An exposed leucine, set on a helix between an aspartate and a glutamine, marked the centre of the site on the target, a probable molybdenum cofactor guanylyltransferase from Sulfobacillus. All structures and changes in binding described here came from computation, not from experiment.

Target sequence: MEPIIDGVVLAGGQSSRMGKDKTQLSLPSGMRLIDRAVLLLQTVVNGQLWISRPWNYTTPGDNDLLDIEPFEGPLSGIARAMTSSHADFLAVMAVDLPNLPMDFYQRFKPYLSPHVEAILPQSARHRQPLAGFWSTHLVSDLIGFRQMGGRKVDTFLNRHTVKWVPVPDAWLSNVNTPREWQSWLDHQERD

Starting 63-residue minibinder: MTEKEENIALLAKSMGMTLEEAAEFHEKYGLNKNLVRYMRNTPGIKELLKTPEFQALRRKYER

The two are predicted to dock like this:
Amino acid sequence: MEPIIDGVVLAGGQSSRMGKDKTQLSLPSGMRLIDRAVLLLQTVVNGQLWISRPWNYTTPGDNDLLDIEPFEGPLSGIARAMTSSHADFLAVMAVDLPNLPMDFYQRFKPYLSPHVEAILPQSARHRQPLAGFWSTHLVSDLIGFRQMGGRKVDTFLNRHTVKWVPVPDAWLSNVNTPREWQSWLDHQERD
Amino acid sequence: MTEKEENIALLAKSMGMTLEEAAEFHEKYGLNKNLVRYMRNTPGIKELLKTPEFQALRRKYER
Repeated sequence: MEPIIDGVVLAGGQSSRMGKDKTQLSLPSGMRLIDRAVLLLQTVVNGQLWISRPWNYTTPGDNDLLDIEPFEGPLSGIARAMTSSHADFLAVMAVDLPNLPMDFYQRFKPYLSPHVEAILPQSARHRQPLAGFWSTHLVSDLIGFRQMGGRKVDTFLNRHTVKWVPVPDAWLSNVNTPREWQSWLDHQERD
Repeated sequence: MTEKEENIALLAKSMGMTLEEAAEFHEKYGLNKNLVRYMRNTPGIKELLKTPEFQALRRKYER
């Protein structure tokens, strides 16, 4: 039986160190990071796709899910997408991961099962819970966790069945500063 | 001209992929209606489809 998979792009985070909205960063090809995140998710999404936006986003479209308050953290976007979802799994992707290969979600899809609550990447130096699959059966627990003031992703996941899939370190590097972004661009121009 | 070939050319141009990258993407993952709708709803896409560059890409994949 083929699971139903929805998706959410987490575009609501802001980093003061970047000085600009990360969703506006473009690859040398002209592809924006947010568009690339859509492409990765669409390789596995057979249901709906949402974009989670900050509470103060002024031009929401039909597929945008807005935070209600500032500083809600990434679990807010995930919870809101799960509440809107009728799927079995939610494929989640933060926009600041330019090194995920295009087949990333396809590689993780075989681990989907009713006995796993999340399938997420781990490398020697990083865990990236904002890139992978989350079971939509978590929605009640996630809402309860947040109602009790919980905000840390790893604290939430510690009580759940997570499959951590080994991946190279390079896949999980974030881009958080203009210098990191420029360094990343320089490596792309090498071939 | 097939719809597949038009979608590959559209993907290449609108998402900044090479034609080879777009064709490899399509062969490996397909190109579902939601992604095509996403690409075509981007402002300026109708003008893009009329460009000589896009038409040349379509003809390279014509079958």

In the starting model, binder Met15, Phe25 and Leu35 surrounded that leucine, target Leu39. Binder Tyr38, Asn32 and Asn34 formed hydrogen bonds with target Asp35, Gln42 and the Gly47 backbone, respectively. Each mutant was made from and compared with the parent sequence, the best binder design up to that point.

## Mutant 1

Leu11 to Tyr, in helix 1, made the design less likely to bind, by the model. The leucine had only grazed target Leu39, and the mutant could not be placed reliably on the target. A bulky phenol may have fitted poorly here, although so slight a contact explained little.

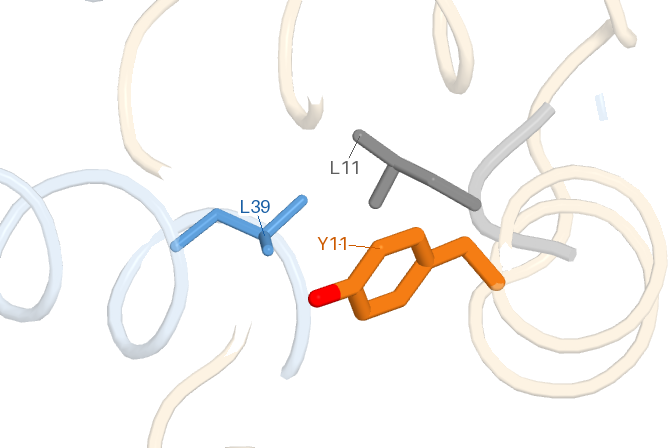
Binder Leu11 to Tyr beside target Leu39, with the old side chain in gray, the new one in orange and the target in blue. In every panel, a dashed line is a polar contact in that particular model; only those that persist from model to model count as bonds in the text.

## Mutant 2

With Thr2 to Asn and Asn34 to Pro together, the model judged binding less likely. Binder Thr2, in a loop, had no stable target contact, whereas Asn34 in helix 3 had hydrogen-bonded to the backbone of target Gly47. No dependable complex emerged, and this mutant alone could not separate the two edits.

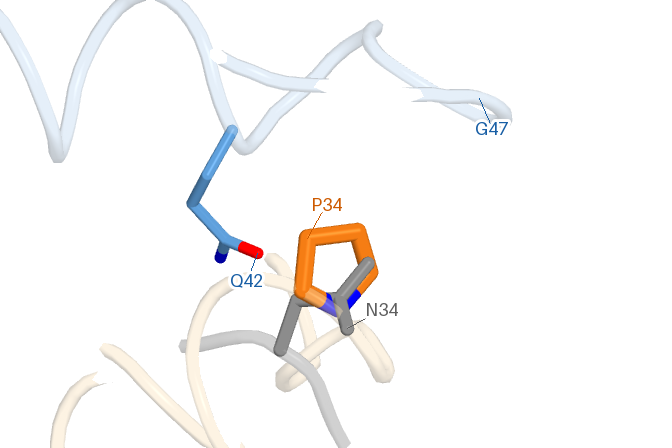
Binder Asn34 to Pro, with target Gln42 and Gly47.

## Mutant 3

Asn34 to Pro on its own also lowered the predicted likelihood of binding. The binder's placement was again uncertain. Proline lacks the side-chain amide that had reached target Gly47 and also restricts the backbone, so either effect could have contributed to both this result and the previous one.

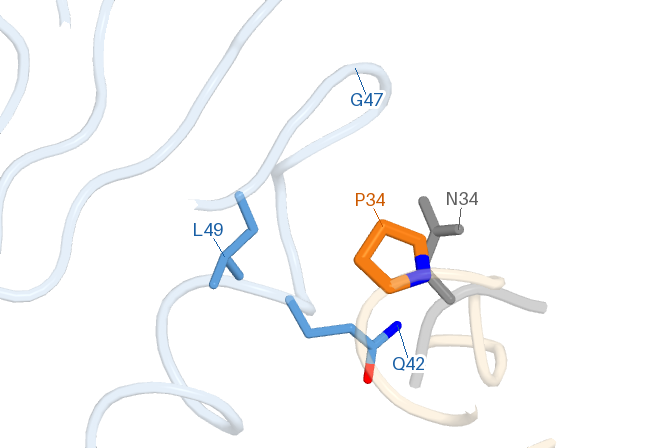
Binder Asn34 to Pro, with target Gln42, Gly47 and Leu49.

## Mutant 4

The loop edit Asn32 to Ile left the design less likely to bind in the model. Asparagine had formed a hydrogen bond with target Gln42, which a hydrocarbon side chain cannot supply. That loss was a plausible cause, though the new complex was too uncertain to inspect.

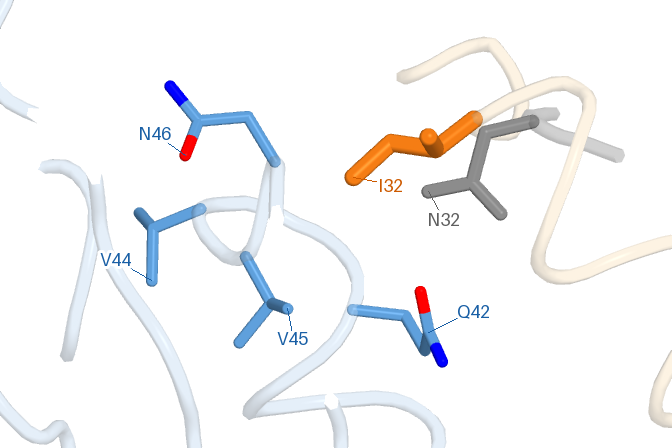
Binder Asn32 to Ile, superimposed on the parent's pose, with target Gln42, Val44, Val45 and Asn46.

## Mutant 5

Binding was predicted to be less likely after Phe25 to Val in helix 2. The ring had rested against target Leu39, Thr43 and Met102, and without it no clear binding mode was found. Valine, which is short and a poor helix former, probably could not span this largely nonpolar patch.

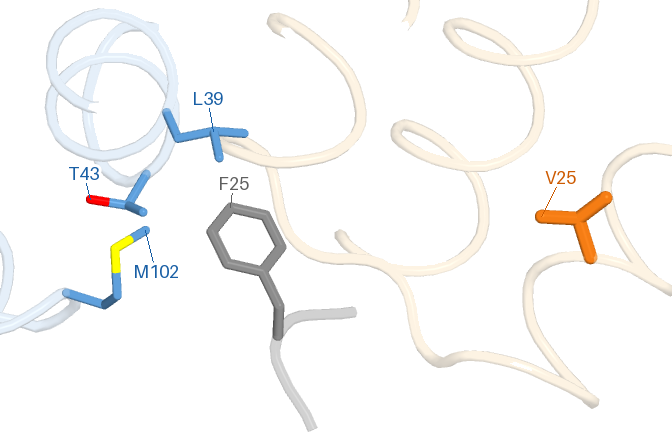
Binder Phe25 to Val, overlaid on the parent's pose, with target Leu39, Thr43 and Met102.

## Mutant 6

Lys28 to Met, also in helix 2, reduced the modelled chance of binding. The lysine had made no lasting contact with the target, and the mutant's position was unresolved. The edit removed a positive charge, but the contacts did not explain the result.

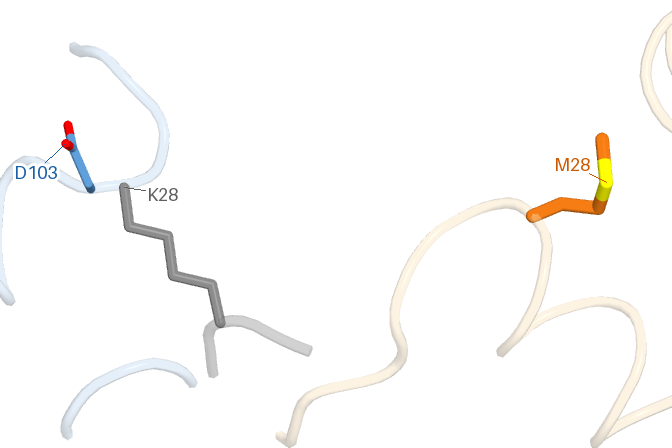
Binder Lys28 to Met, superimposed on the parent's pose, with target Asp103.

## Mutant 7

Met15 to Leu in helix 1, paired with Leu35 to Phe in helix 3, was less likely to bind, by the model. Binder Met15 had lain against target Asp35 and Leu39, and binder Leu35 against target Leu39 and Gln42. No trustworthy arrangement was obtained. Both edits preserved hydrophobicity, which suggested that shape mattered at one or both positions.

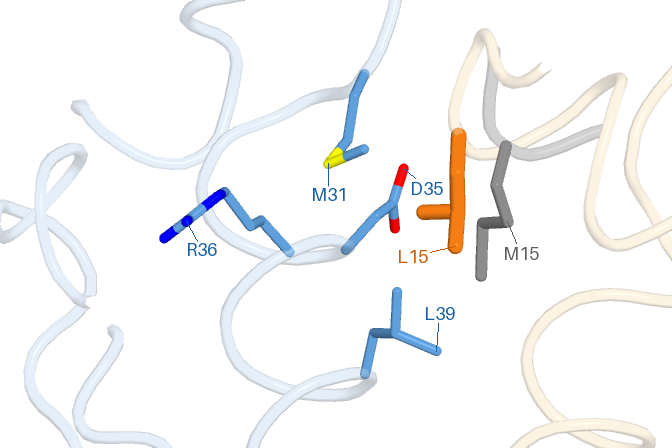
Binder Met15 to Leu, with target Met31, Asp35, Arg36 and Leu39.

## Mutant 8

The model rated Tyr38 to Val, in helix 3, less likely to bind than the parent sequence. The tyrosine had hydrogen-bonded to target Asp35 and leaned on target Val38. New contacts could not be assigned, but a small side chain without a hydroxyl presumably gave up both the bond and the reach.

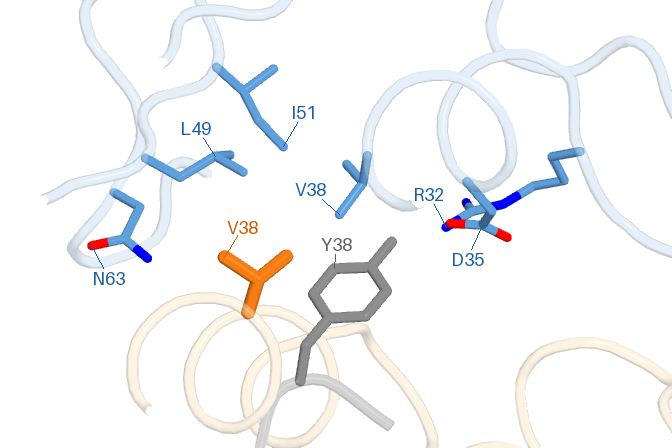
Binder Tyr38 to Val, with target residues including Asp35, Val38 and Ile51.

## Mutant 9

Met15 to Trp made predicted binding less likely. The methionine had fitted against target Asp35 and Leu39, while the mutant had no well-defined orientation. A slender, flexible chain may have suited this surface better than a rigid indole, a reading also compatible with the branched leucine in mutant 7.

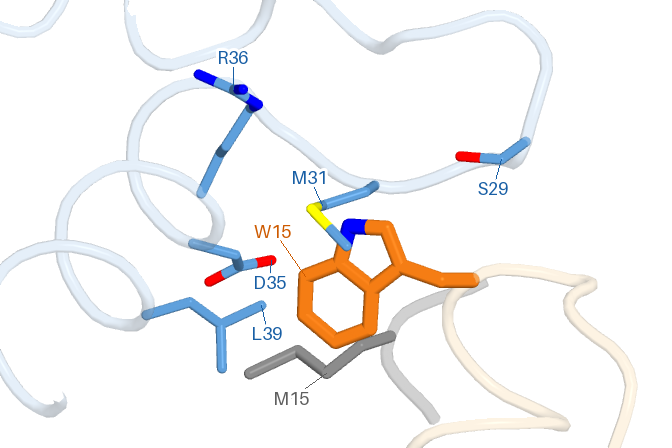
Binder Met15 to Trp, overlaid on the parent's pose, with target residues including Met31, Asp35 and Leu39.

## Mutant 10

Combining Leu11 to Val with Tyr38 to Phe lowered the computed likelihood of binding, so the starting design remained the parent sequence. The model offered no reliable geometry. Phenylalanine lacks the hydroxyl that had bonded to target Asp35, a plausible cost, but shortening binder residue 11 near target Leu39 could also have contributed.

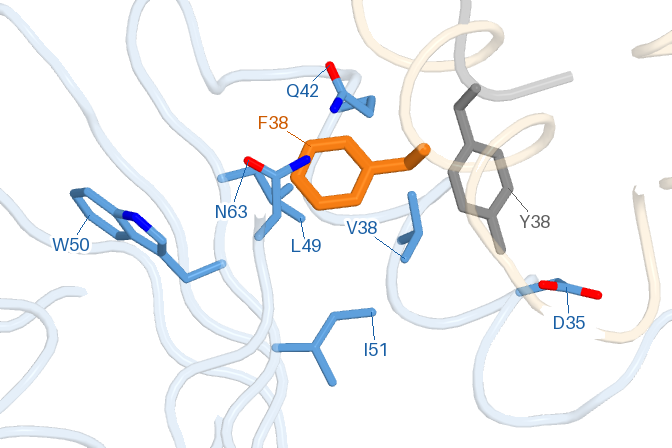
Binder Tyr38 to Phe, with target residues including Asp35, Val38 and Ile51.

## Mutant 11

Phe25 to Tyr made the design far more likely to bind, by the model, and this mutant became the parent sequence. The ring still lay against target Leu39 and Met102, though no longer Thr43, and the side chain gained hydrogen bonds to the target's Leu39 backbone and Gln42. Elsewhere, binder Met17 reached target Leu39, and binder Asn34 touched target Leu49 and bonded to its backbone. The added hydroxyl probably anchored the ring with a directional interaction while preserving most of its nonpolar contact.

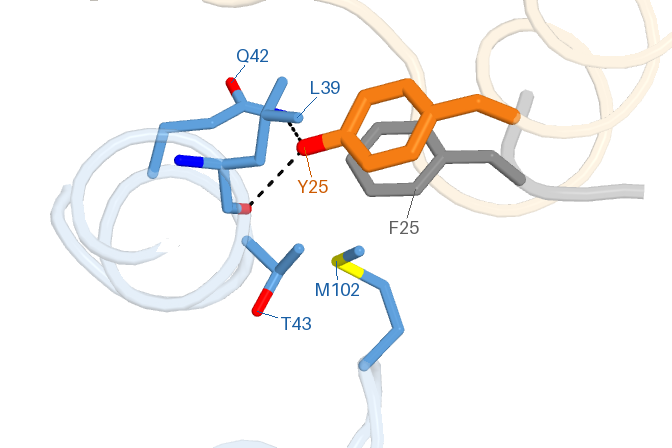
Binder Phe25 to Tyr, with target Leu39, Gln42, Thr43 and Met102.

## Mutant 12

Asn7 to Glu, in helix 1, raised the predicted likelihood of binding and was carried forward. Neither residue made a persistent target contact. Binder Asn32 gained a side-chain hydrogen bond to target Gln42, while losing its packing there, the bond from its own backbone to Gln42, and a bond to the target's Val45 backbone. These shifts did not clearly explain the gain. Glutamate favors helices more than asparagine does and may have steadied the fold.

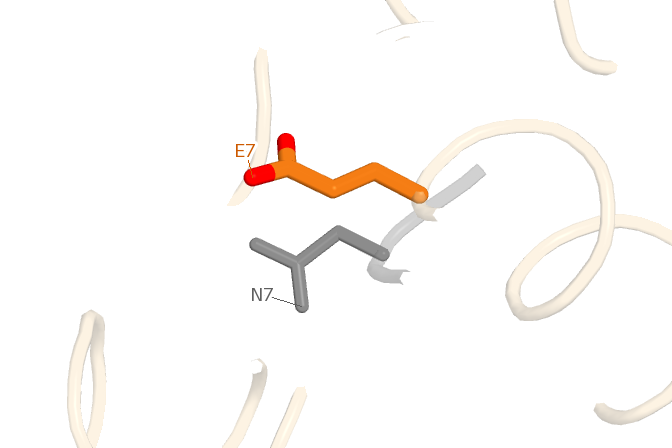
Binder Asn7 to Glu, with no target residue near enough to be drawn.

## Mutant 13

Leu10 to Ile together with Tyr25 to Phe was far less likely to bind in the model. Binder residue 10, in helix 1, had no regular target contact in either form. Phe25 still touched target Leu39 and Met102 but lost both of the tyrosine's hydrogen bonds and its packing with target Gln42 and Thr43. Binder Asn32 also lost a bond to the Gln42 backbone. The contacts pointed to position 25, although the pair did not isolate it.

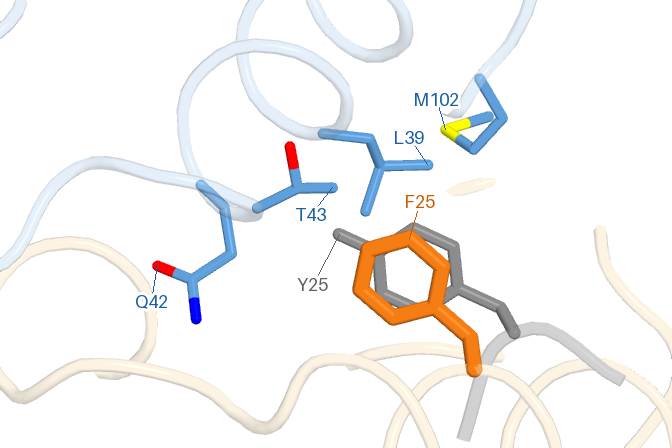
Binder Tyr25 to Phe, with target Leu39, Gln42, Thr43 and Met102.

## Mutant 14

By itself, Tyr25 to Phe made modelled binding far less likely, and the parent sequence kept its tyrosine. The ring retained contact with target Leu39, Gln42, Thr43 and Met102, but both hydrogen bonds disappeared. Binder Tyr29 and Asn34 also lost packing with target Met102 and Leu49, respectively, and binder Asn32 lost its bond to the target's Gln42 backbone. This edit isolated the hydroxyl, which appeared to help seat the surrounding interface.

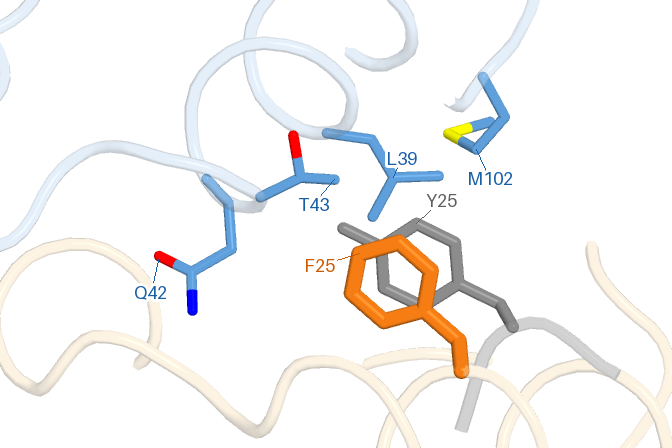
Binder Tyr25 to Phe as a single edit, with target Leu39, Gln42, Thr43 and Met102.

## Mutant 15

With Leu10 to Ile in helix 1 and Ile45 to Gly in helix 4, the model judged binding more likely, and both edits entered the parent sequence. Neither position consistently touched the target before or after. Binder Tyr25 lost its hydrogen bond and packing with target Gln42, and binder Tyr29 lost contact with target Met102. The contacts did not account for the gain, and neither edit could be credited alone. Tyr25 kept its bond to the target's Leu39 backbone, suggesting that this was the more important of its two.

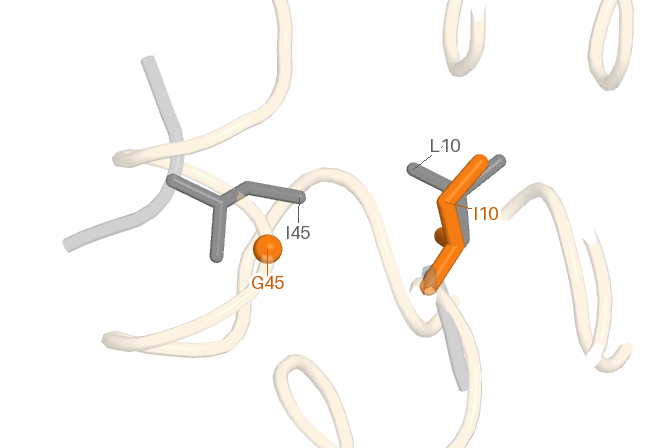
Binder Leu10 to Ile and Ile45 to Gly, with no target residue close enough to be shown.

## Mutant 16

Tyr38 to His left the design far less likely to bind, by the model, and was not retained. Tyrosine had hydrogen-bonded to target Asp35 and packed against Asp35, Val38 and Ile51, whereas histidine merely brushed target Gly30 and Arg32. Binder Met17 also lost contact with target Met31, and binder Asn32 its bond to target Gln42. The smaller, more polar ring probably could not reach the carboxylate while covering its nonpolar neighbours, in keeping with the earlier valine and phenylalanine mutants, which also lacked the phenol.

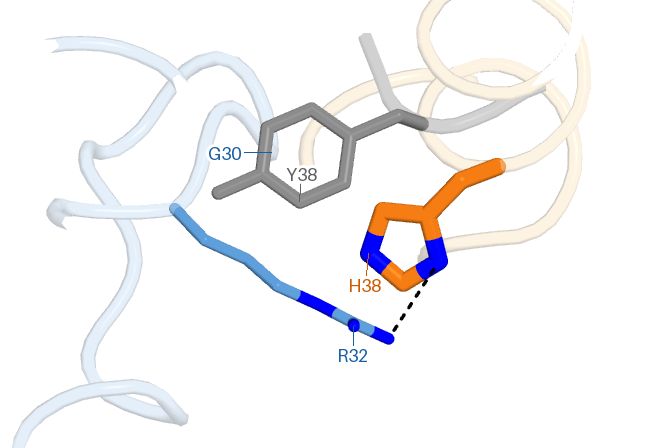
Binder Tyr38 to His, with the parent superimposed on the mutant's pose, near target Gly30 and Arg32.

## Final design and site preferences

The best design overall was mutant 15, which carried Asn7 to Glu, Leu10 to Ile, Phe25 to Tyr and Ile45 to Gly. It was predicted to be far more likely to bind than the starting design, and its interface was modelled with confidence.

Final sequence: MTEKEEEIAILAKSMGMTLEEAAEYHEKYGLNKNLVRYMRNTPGGKELLKTPEFQALRRKYER

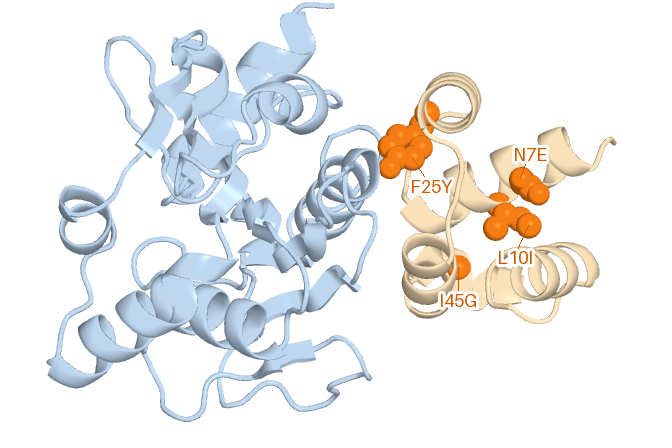
The whole final complex, with the target in pale blue, the binder in pale orange and side chains that differ from the start as orange spheres.

The predictions favored a nonpolar cover over target Leu39, supplied by binder Met15, Met17, Tyr25 and Leu35, with hydrogen bonds around it. Tyrosine was preferred at two binder positions: 25, where it bonded to the target's Leu39 backbone and covered Thr43 and Met102, and 38, where it bonded to target Asp35 and covered Val38 and Ile51. The amides of binder Asn32 and Asn34 suited target Gln42 and the Gly47 backbone. Binder Gly16, Tyr29 and Pro43 completed the interface but were never varied.

The predictions disfavored removing the Tyr25 hydroxyl, replacing Tyr38, exchanging the two interface asparagines for nonpolar residues, and introducing large aromatics at binder positions 11 or 15. Edits away from the interface moved the predicted likelihood of binding in both directions, so such positions could not be assumed neutral.